# Fitting a minibinder to a nuclear transport factor 2 family protein

The target, a nuclear transport factor 2 family protein from Bacteroidota, poses a problem of mixed chemistry. At this site, aromatic and aliphatic side chains lie beside acidic residues and loops with exposed backbone. A binder has to cover nonpolar surface while compensating any polar group that it cuts off from water.

Target sequence: MRTFPKLLFLTLIFGLVMYSCDKKSNSKEHTEEKIVEFDVNDAKSKIQQLTKRFTEAHISKDTSFLNNIFTEDARVLPPNSEIVTGRKAISQLNTDWVNYGIYEFKELTTSFYGNQDYLIDEGTYYLRYGEENTIDKGKYINIWKNVNGEWKLYSNIWNTNLPIESINLE

Starting minibinder, 65 residues: ELTDLERRREEFEALFKAELRREFRGGEDSSEEEDEALLQRFLKDPRYRQAFEEGFRHYYVFGKR

Modelled complex:
Amino acid sequence: MRTFPKLLFLTLIFGLVMYSCDKKSNSKEHTEEKIVEFDVNDAKSKIQQLTKRFTEAHISKDTSFLNNIFTEDARVLPPNSEIVTGRKAISQLNTDWVNYGIYEFKELTTSFYGNQDYLIDEGTYYLRYGEENTIDKGKYINIWKNVNGEWKLYSNIWNTNLPIESINLE
Amino acid sequence: ELTDLERRREEFEALFKAELRREFRGGEDSSEEEDEALLQRFLKDPRYRQAFEEGFRHYYVFGKR
Repeated sequence: MRTFPKLLFLTLIFGLVMYSCDKKSNSKEHTEEKIVEFDVNDAKSKIQQLTKRFTEAHISKDTSFLNNIFTEDARVLPPNSEIVTGRKAISQLNTDWVNYGIYEFKELTTSFYGNQDYLIDEGTYYLRYGEENTIDKGKYINIWKNVNGEWKLYSNIWNTNLPIESINLE
Repeated sequence: ELTDLERRREEFEALFKAELRREFRGGEDSSEEEDEALLQRFLKDPRYRQAFEEGFRHYYVFGKR
């Protein structure tokens, strides 16, 4: 009795079985609800990158970036001055900053918090400016607002750590 | 020819000289030489020079145009 390779027929039969499985079952696709979590650490990293670009734009005189990073209804709250409200007025402020001259500008976060709608960045700043290379150091609060998935600067307040000097001319 | 920054600095200096006259001379009339001399006495002190430069930054960036 010769036992030749029945394996070749079994392989062919397996092939036929595999392609003959064409019965369709009517099943309803289940759609899972997508849950989106707000990641505050990821958001902090994004805001710190925007802050680096923001400070660098003052030095490079990139007013296009400076004007666009603010919300339409943004407010800038300078020391000893009235509030500057809205992108139009802030755009003039940005022009005046770059024309005045800022040569070094750094912001360092010391506290960061908020939610998917608003993020608060509190920190310290160092600023070197003007023809005399004057140093200013102080602290700030920046409020970032989520506008259609994009973080924009909504409020910017700061004040100096420098003391008020008494004038004495003898 | 003066740049806008230079022109605004001259404006601020004039305003500041007027303040120095009021503070230290009772607002009496003075010559340009006297006003400049008072300003230079003020600016000899690095602390006062820094206050002047902060005041000019404030004038230029946040002041009325």

All structures here are computed models of the complex, and all binding outcomes are predictions drawn from them, not measurements.

At the start, the binder's third helix supplies most of the interface, meeting target Trp97, Tyr100, Tyr129 and nearby loops. Its first and second helices add contacts with target Ile167 and Leu169. Each trial mutates the running best, which is initially this starting design.

## 1. Leucine 15 to glutamate

Binder Leu15, in the first helix, has no consistent contact with the target. Changing it to glutamate is a predicted loss for binding.

The variant cannot be placed on the target with confidence, so contacts offer no explanation. Possibly the leucine supports the binder's own fold, where a charge would be unwelcome. The starting design remains the running best.

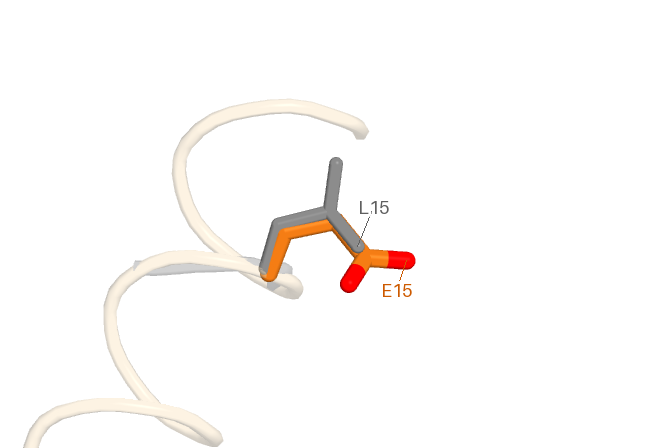
Leucine 15 to glutamate is overlaid on the earlier pose, with the old side chain gray and the new one orange; target residues, blue in these close-ups, are here too distant to draw. Each close-up shows one of several predicted models, with close polar atoms joined by dashes; the text counts only contacts that most of the models share.

## 2. Arginine 57 to phenylalanine

Binder Arg57, in the third helix, lies against target Trp97, Tyr100 and Tyr129 and forms a salt bridge with target Asp136. Phenylalanine here is predicted to make a better binder than the running best.

The ring keeps the same aromatic neighbors and gives up the salt bridge. A few other contacts lapse, including the hydrogen bond from binder Glu54 to target Tyr129. A flat, nonpolar ring probably suits these aromatic surroundings well enough to outweigh the losses. Phe57 is carried forward.

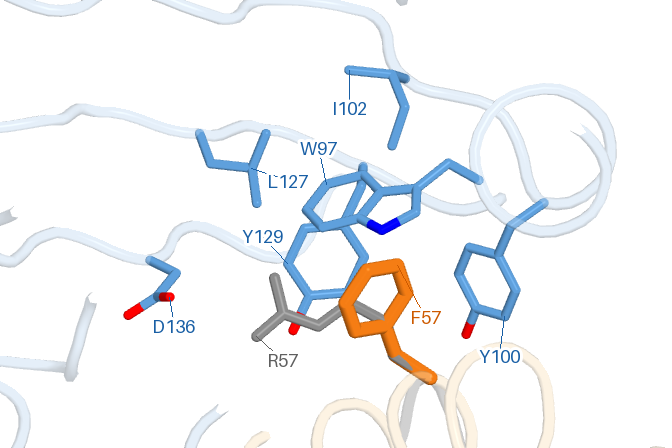
Arginine 57 to phenylalanine is shown with target Trp97, Tyr100, Ile102, Leu127, Tyr129 and Asp136.

## 3. Aspartate 45 to asparagine

Binder Asp45 sits in a loop and has no regular partner on the target. Relative to the running best, asparagine is expected to be neutral for binding.

Asn45 finds no partner either, although binder Arg41 regains a hydrogen bond to the backbone of target Leu169. The loop's charge seems to matter little, and the running best is unchanged.

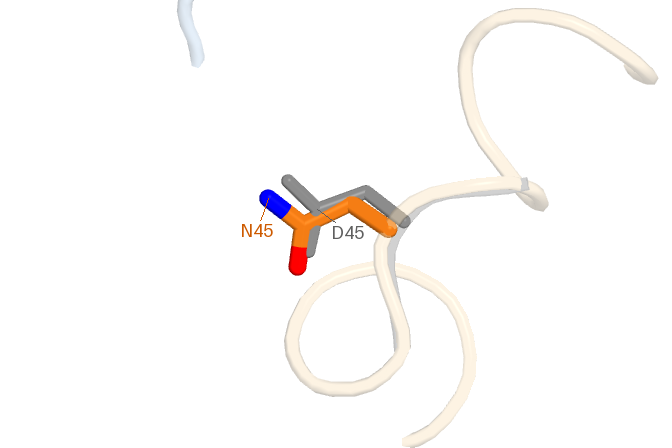
Aspartate 45 to asparagine is shown with no target residue near enough to draw.

## 4. Aspartate 45 to asparagine and phenylalanine 56 to leucine

The same loop mutation now accompanies a change at binder Phe56, which rests on target Tyr100 from the third helix. The pair is a predicted gain for binding.

Leu56 still meets Tyr100, and Asn45 remains unengaged. Binder Phe57 now reaches target Ile102 and binder Val61 reaches target Asp96, while binder Phe62 leaves target Trp97. Since Asn45 alone appears neutral, the leucine is the likelier cause, perhaps because its smaller size lets the helix settle. Both mutations are carried forward.

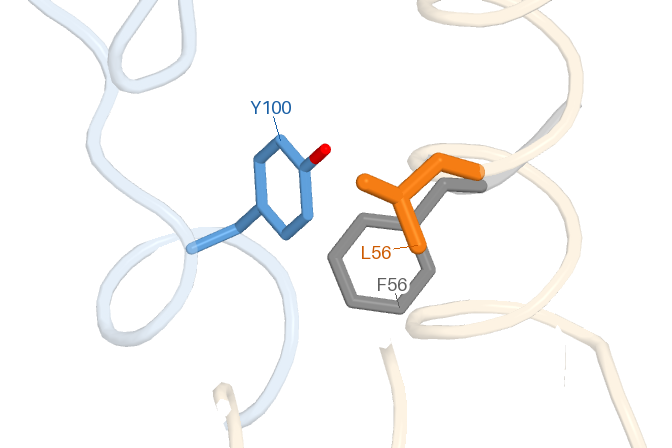
Phenylalanine 56 to leucine is shown beside target Tyr100.

## 5. Arginine 9 to leucine

Binder Arg9, in the first helix, forms a salt bridge with target Glu131. With leucine in its place, the prediction is a poorer binder than the running best.

Leu9 only grazes target Tyr100. Packing is also lost between binder Phe57 and target Ile102, and between binder His58 and target Asn80. A positive side chain plausibly suits the neighborhood of this acidic loop better than a nonpolar one. Arg9 stays.

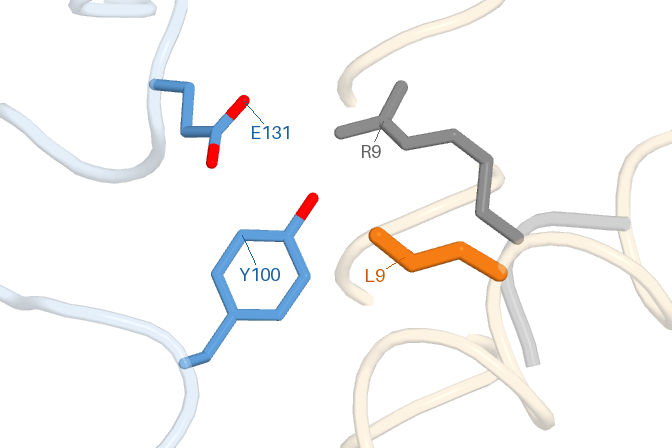
Arginine 9 to leucine is shown with target Tyr100 and Glu131.

## 6. Arginine 47 to histidine and glutamine 50 to leucine

In the third helix, binder Arg47 lies against target Glu165 in a salt bridge, and binder Gln50 hydrogen-bonds to the backbone of target Ile135. Together, the mutations are predicted to be strongly detrimental relative to the running best.

His47 touches Glu165 without the salt bridge, and Leu50 trades the hydrogen bond for contact with target Leu162. Histidine is shorter than arginine and mostly uncharged, and a leucine side chain cannot hydrogen-bond, so either could be responsible. Neither is kept.

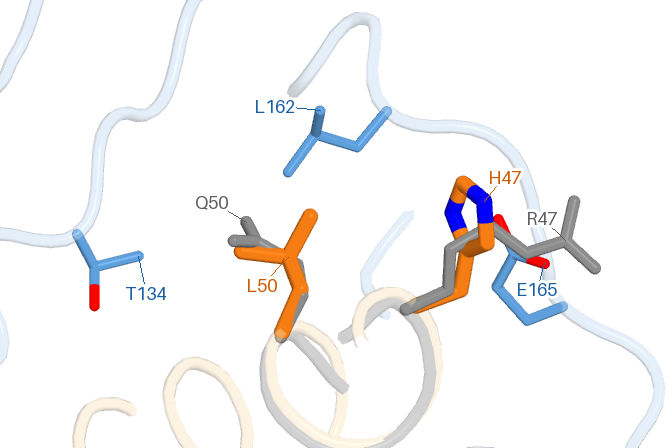
Arginine 47 to histidine and glutamine 50 to leucine are shown with target Thr134, Leu162 and Glu165.

## 7. Arginine 41 to alanine and glutamate 54 to glutamine

Binder Arg41, in the second helix, hydrogen-bonds to the backbone of target Leu169. Binder Glu54, in the third, just brushes target Tyr129, Thr134 and Leu162. The double mutation is a large predicted loss for binding.

The binder adopts a different pose, with Ala41 against target Gly114 and Tyr118 and binder Gln54 making no lasting contact. Removing the arginine may release a tether on the target's end, but the mutations' effects cannot be separated. Both are discarded.

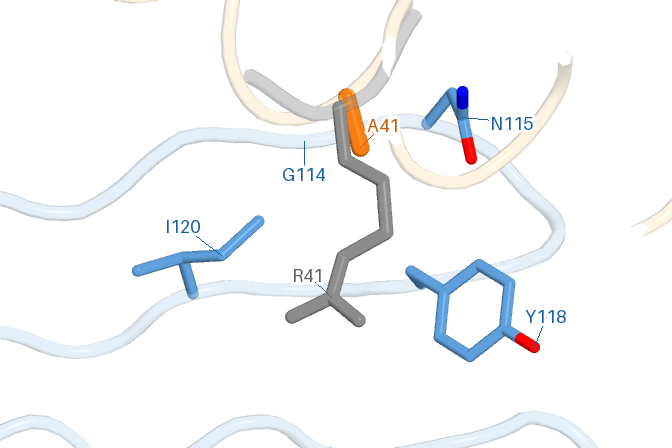
Arginine 41 to alanine is shown in the variant's pose with target Gly114, Asn115, Tyr118 and Ile120.

## 8. Phenylalanine 62 to aspartate

Binder Phe62, late in the third helix, nestles among target Pro78, Ser81, Leu93 and Trp158. Aspartate here is expected to give a far poorer binder than the running best.

Asp62 holds none of these contacts, and the pose shifts, breaking the salt bridge between binder Arg47 and target Glu165. New contacts elsewhere do not appear to compensate. A short carboxylate is costly to strip of water and probably cannot replace a ring on this largely nonpolar patch. Phe62 stays.

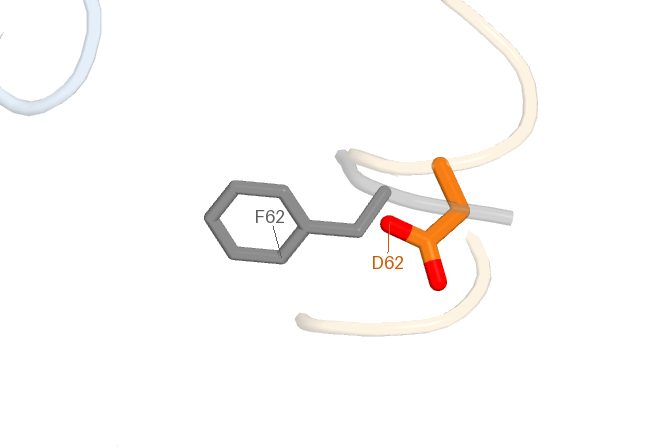
Phenylalanine 62 to aspartate is shown in the variant's pose, with no target residue within drawing range.

## 9. Glutamate 54 to arginine

Binder Glu54 makes only glancing contact from the third helix with target Tyr129, Thr134 and Leu162. Relative to the running best, arginine is predicted to be strongly beneficial for binding.

Arg54 lies along target Thr134 and Leu162 and hydrogen-bonds to the backbone of Ile135. Binder Gln50 moves its hydrogen bond from that backbone to the backbone of target Glu132. Binder Arg49 gains a salt bridge with Glu132, whose charge no longer sits close to that of binder Glu53.

Arginine's long stem and positive, hydrogen-donating tip likely suit this acidic region, and the benefit seems to extend to its neighbors. Arg54 is carried forward.

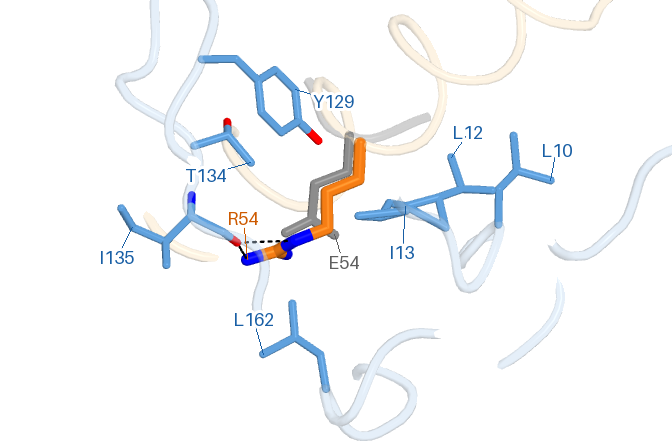
Glutamate 54 to arginine is shown with target residues including Tyr129, Thr134, Ile135 and Leu162.

## 10. Leucine 38 to lysine and histidine 58 to valine

Binder Leu38, in the second helix, skims target Leu169. Binder His58, in the third, hydrogen-bonds to the backbone of target Pro79 and rests on Asn80. Mutating both is a large computed loss for binding.

Lys38 stays at the fringe of Leu169, while Val58 scarcely reaches Pro79 and Asn80. Valine's short, nonpolar side chain is a plausible cause, though lysine may contribute. Neither is kept.

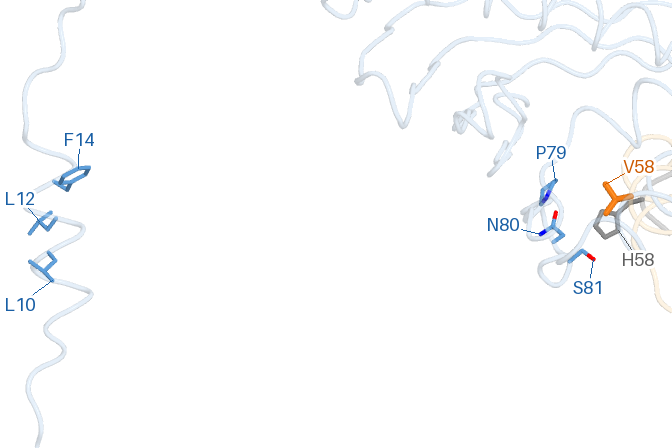
Histidine 58 to valine is shown with target residues including Pro79, Asn80 and Ser81.

## 11. Arginine 9 to leucine

In the present running best, binder Arg9 on the first helix only lightly touches target Glu131. Leucine here is again predicted to make a poorer binder.

Leu9 has no persistent target contact, and so small a change in contacts explains little. Longer-range attraction to the acidic loop, or a role within the binder itself, would fit both trials at this position. Arg9 is retained.

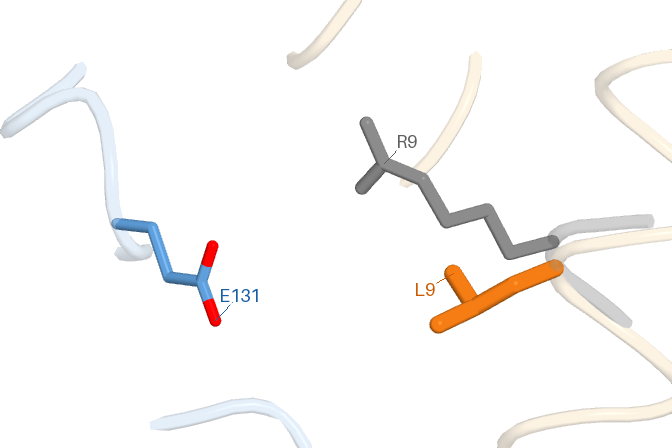
Arginine 9 to leucine is shown with target Glu131.

## 12. Glutamate 53 to methionine

Binder Glu53, in the third helix, hydrogen-bonds to target Tyr100 and Thr134 and to the backbone of Glu131 and Glu132, while also lying against Tyr129 and Gly130. Methionine is expected to be strongly detrimental relative to the running best.

No reliable placement of the binder emerges. Methionine has similar reach but cannot reproduce a carboxylate's hydrogen bonds, which suggests that this network helps position the helix. Even beside an acidic loop, a negative group can fit if donors surround it. Glu53 stays.

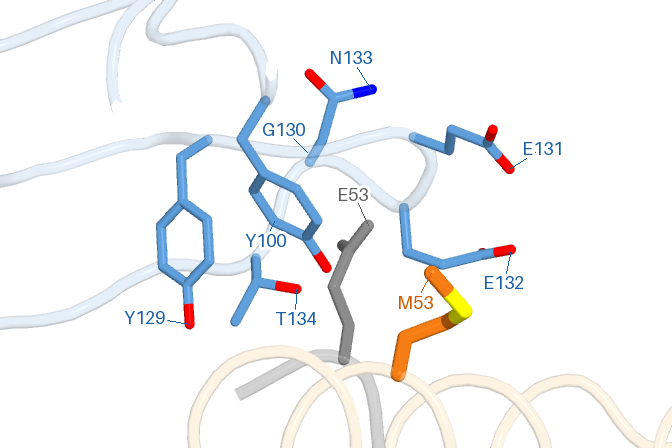
Glutamate 53 to methionine is shown with target Tyr100 and the stretch from Tyr129 to Thr134.

## 13. Phenylalanine 42 to valine and leucine 56 to glutamine

Binder Phe42, in the second helix, covers target Ile167 and Leu169, and binder Leu56, in the third, meets target Tyr100. The pair of mutations is a large predicted loss for binding.

The modeled complex is too uncertain to assign new contacts. Valine shrinks one nonpolar surface and glutamine makes another polar, and either might disturb the interface or the binder's fold. The running best is unchanged.

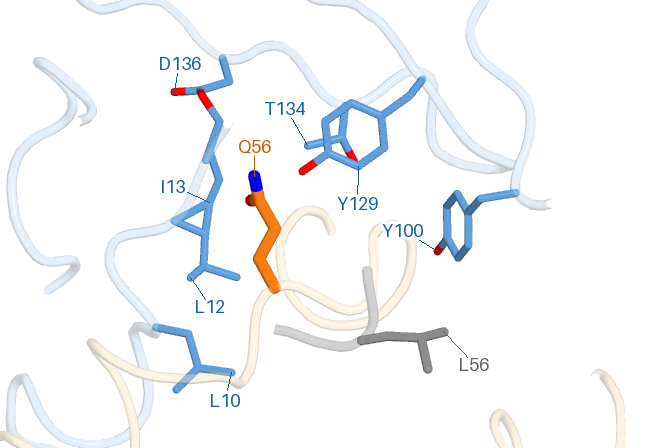
Leucine 56 to glutamine is overlaid on the earlier pose with target residues including Tyr100, Tyr129, Thr134 and Asp136.

## 14. Glutamine 50 to histidine

Binder Gln50, in the third helix, now hydrogen-bonds to the backbone of target Glu132 and Asn133 and leans on Thr134. With histidine, the binder is predicted to be on par with the running best.

His50 touches target Glu132 and Thr134 and hydrogen-bonds to the latter, while binder Phe62 regains target Trp97. One set of polar contacts apparently substitutes for another. The running best keeps Gln50.

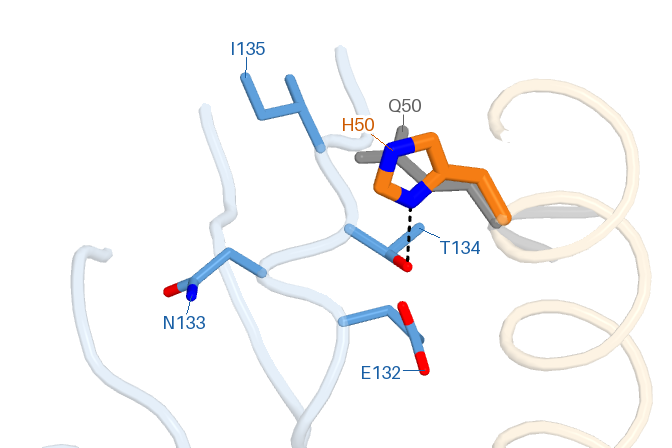
Glutamine 50 to histidine is shown with target Glu132, Asn133, Thr134 and Ile135.

## 15. Arginine 47 to histidine and valine 61 to phenylalanine

At opposite ends of the third helix, binder Arg47 forms its salt bridge with target Glu165, and binder Val61 sits against target Asp96 and Trp97. Relative to the running best, the combination is computed to be strongly detrimental.

His47 offers Glu165 a hydrogen bond, and binder Arg54 takes over the salt bridge. Phe61 adds contact with target Tyr100, but binder Glu53 loses its hydrogen bond to that tyrosine, perhaps through crowding. Both variants containing His47 fare badly, which casts suspicion on it without isolating it. Neither mutation is kept.

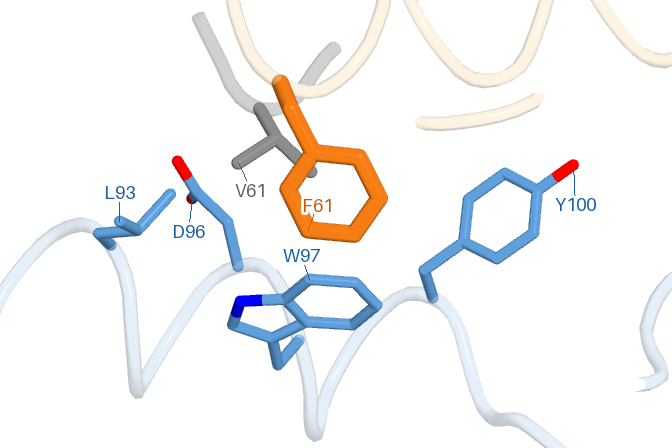
Valine 61 to phenylalanine is shown with target Leu93, Asp96, Trp97 and Tyr100.

## 16. Glutamate 23 to lysine

Binder Glu23, in the first helix, makes no sustained contact with the target. Changing it to lysine is predicted to be binding-neutral.

Lys23 is likewise unengaged, which probably explains why reversing the charge matters so little. The running best keeps Glu23.

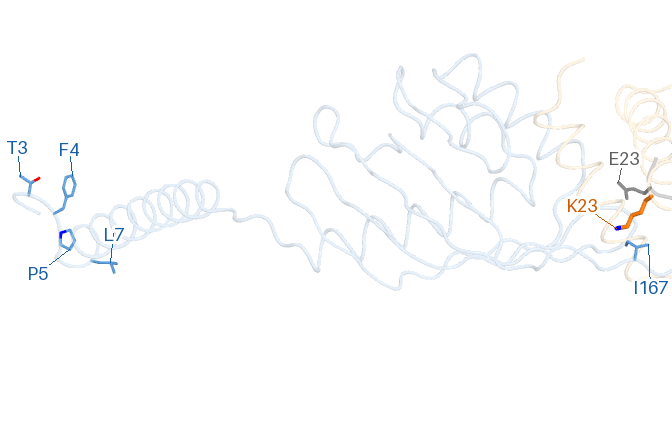
Glutamate 23 to lysine is shown with target Thr3, Phe4, Pro5, Leu7 and Ile167.

## What this target wants from a binder

The best design overall is that of trial 9, which differs from the start by Asn45, Arg54, Leu56 and Phe57. It is predicted to bind far better than the start, and its interface is modeled with confidence.

Final sequence: ELTDLERRREEFEALFKAELRREFRGGEDSSEEEDEALLQRFLKNPRYRQAFERGLFHYYVFGKR

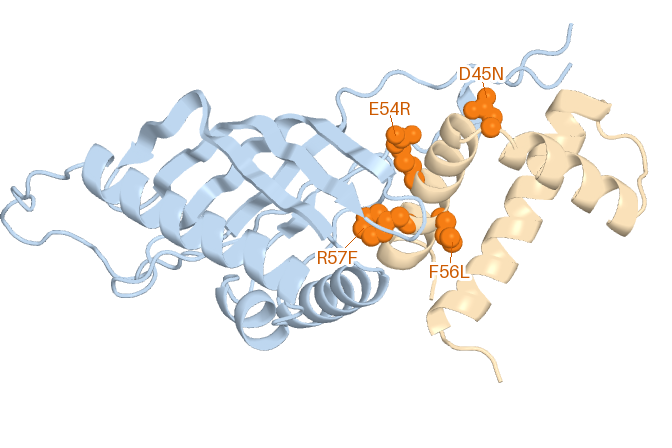
The final complex is shown with the target pale blue, the binder pale orange and the side chains that differ from the start as orange spheres.

The predictions favor a third helix that covers the target's nonpolar patches. Binder Phe57 supplies a ring among target Trp97, Tyr100, Ile102 and Tyr129, and binder Phe62 supplies another beside target Pro78, Leu93 and Trp158. At binder position 56, leucine appears preferable to a ring.

They also favor polar side chains matched to the target's backbone: a long, positive donor at binder position 54 and a carboxylate at 53. Binder position 50 accepts glutamine or histidine, position 9 prefers arginine to leucine, and positions 23 and 45 tolerate the changes tried. Paired mutations give less direct support for keeping binder Arg41, Phe42 and Arg47 along the target's final loop, and binder His58 and Val61 late in the third helix.

The predictions argue against putting a negative charge in place of binder Phe62 or Leu15, even though the latter has no regular target contact, and against trading well-placed hydrogen bonds, above all those of binder Glu53, for nonpolar bulk.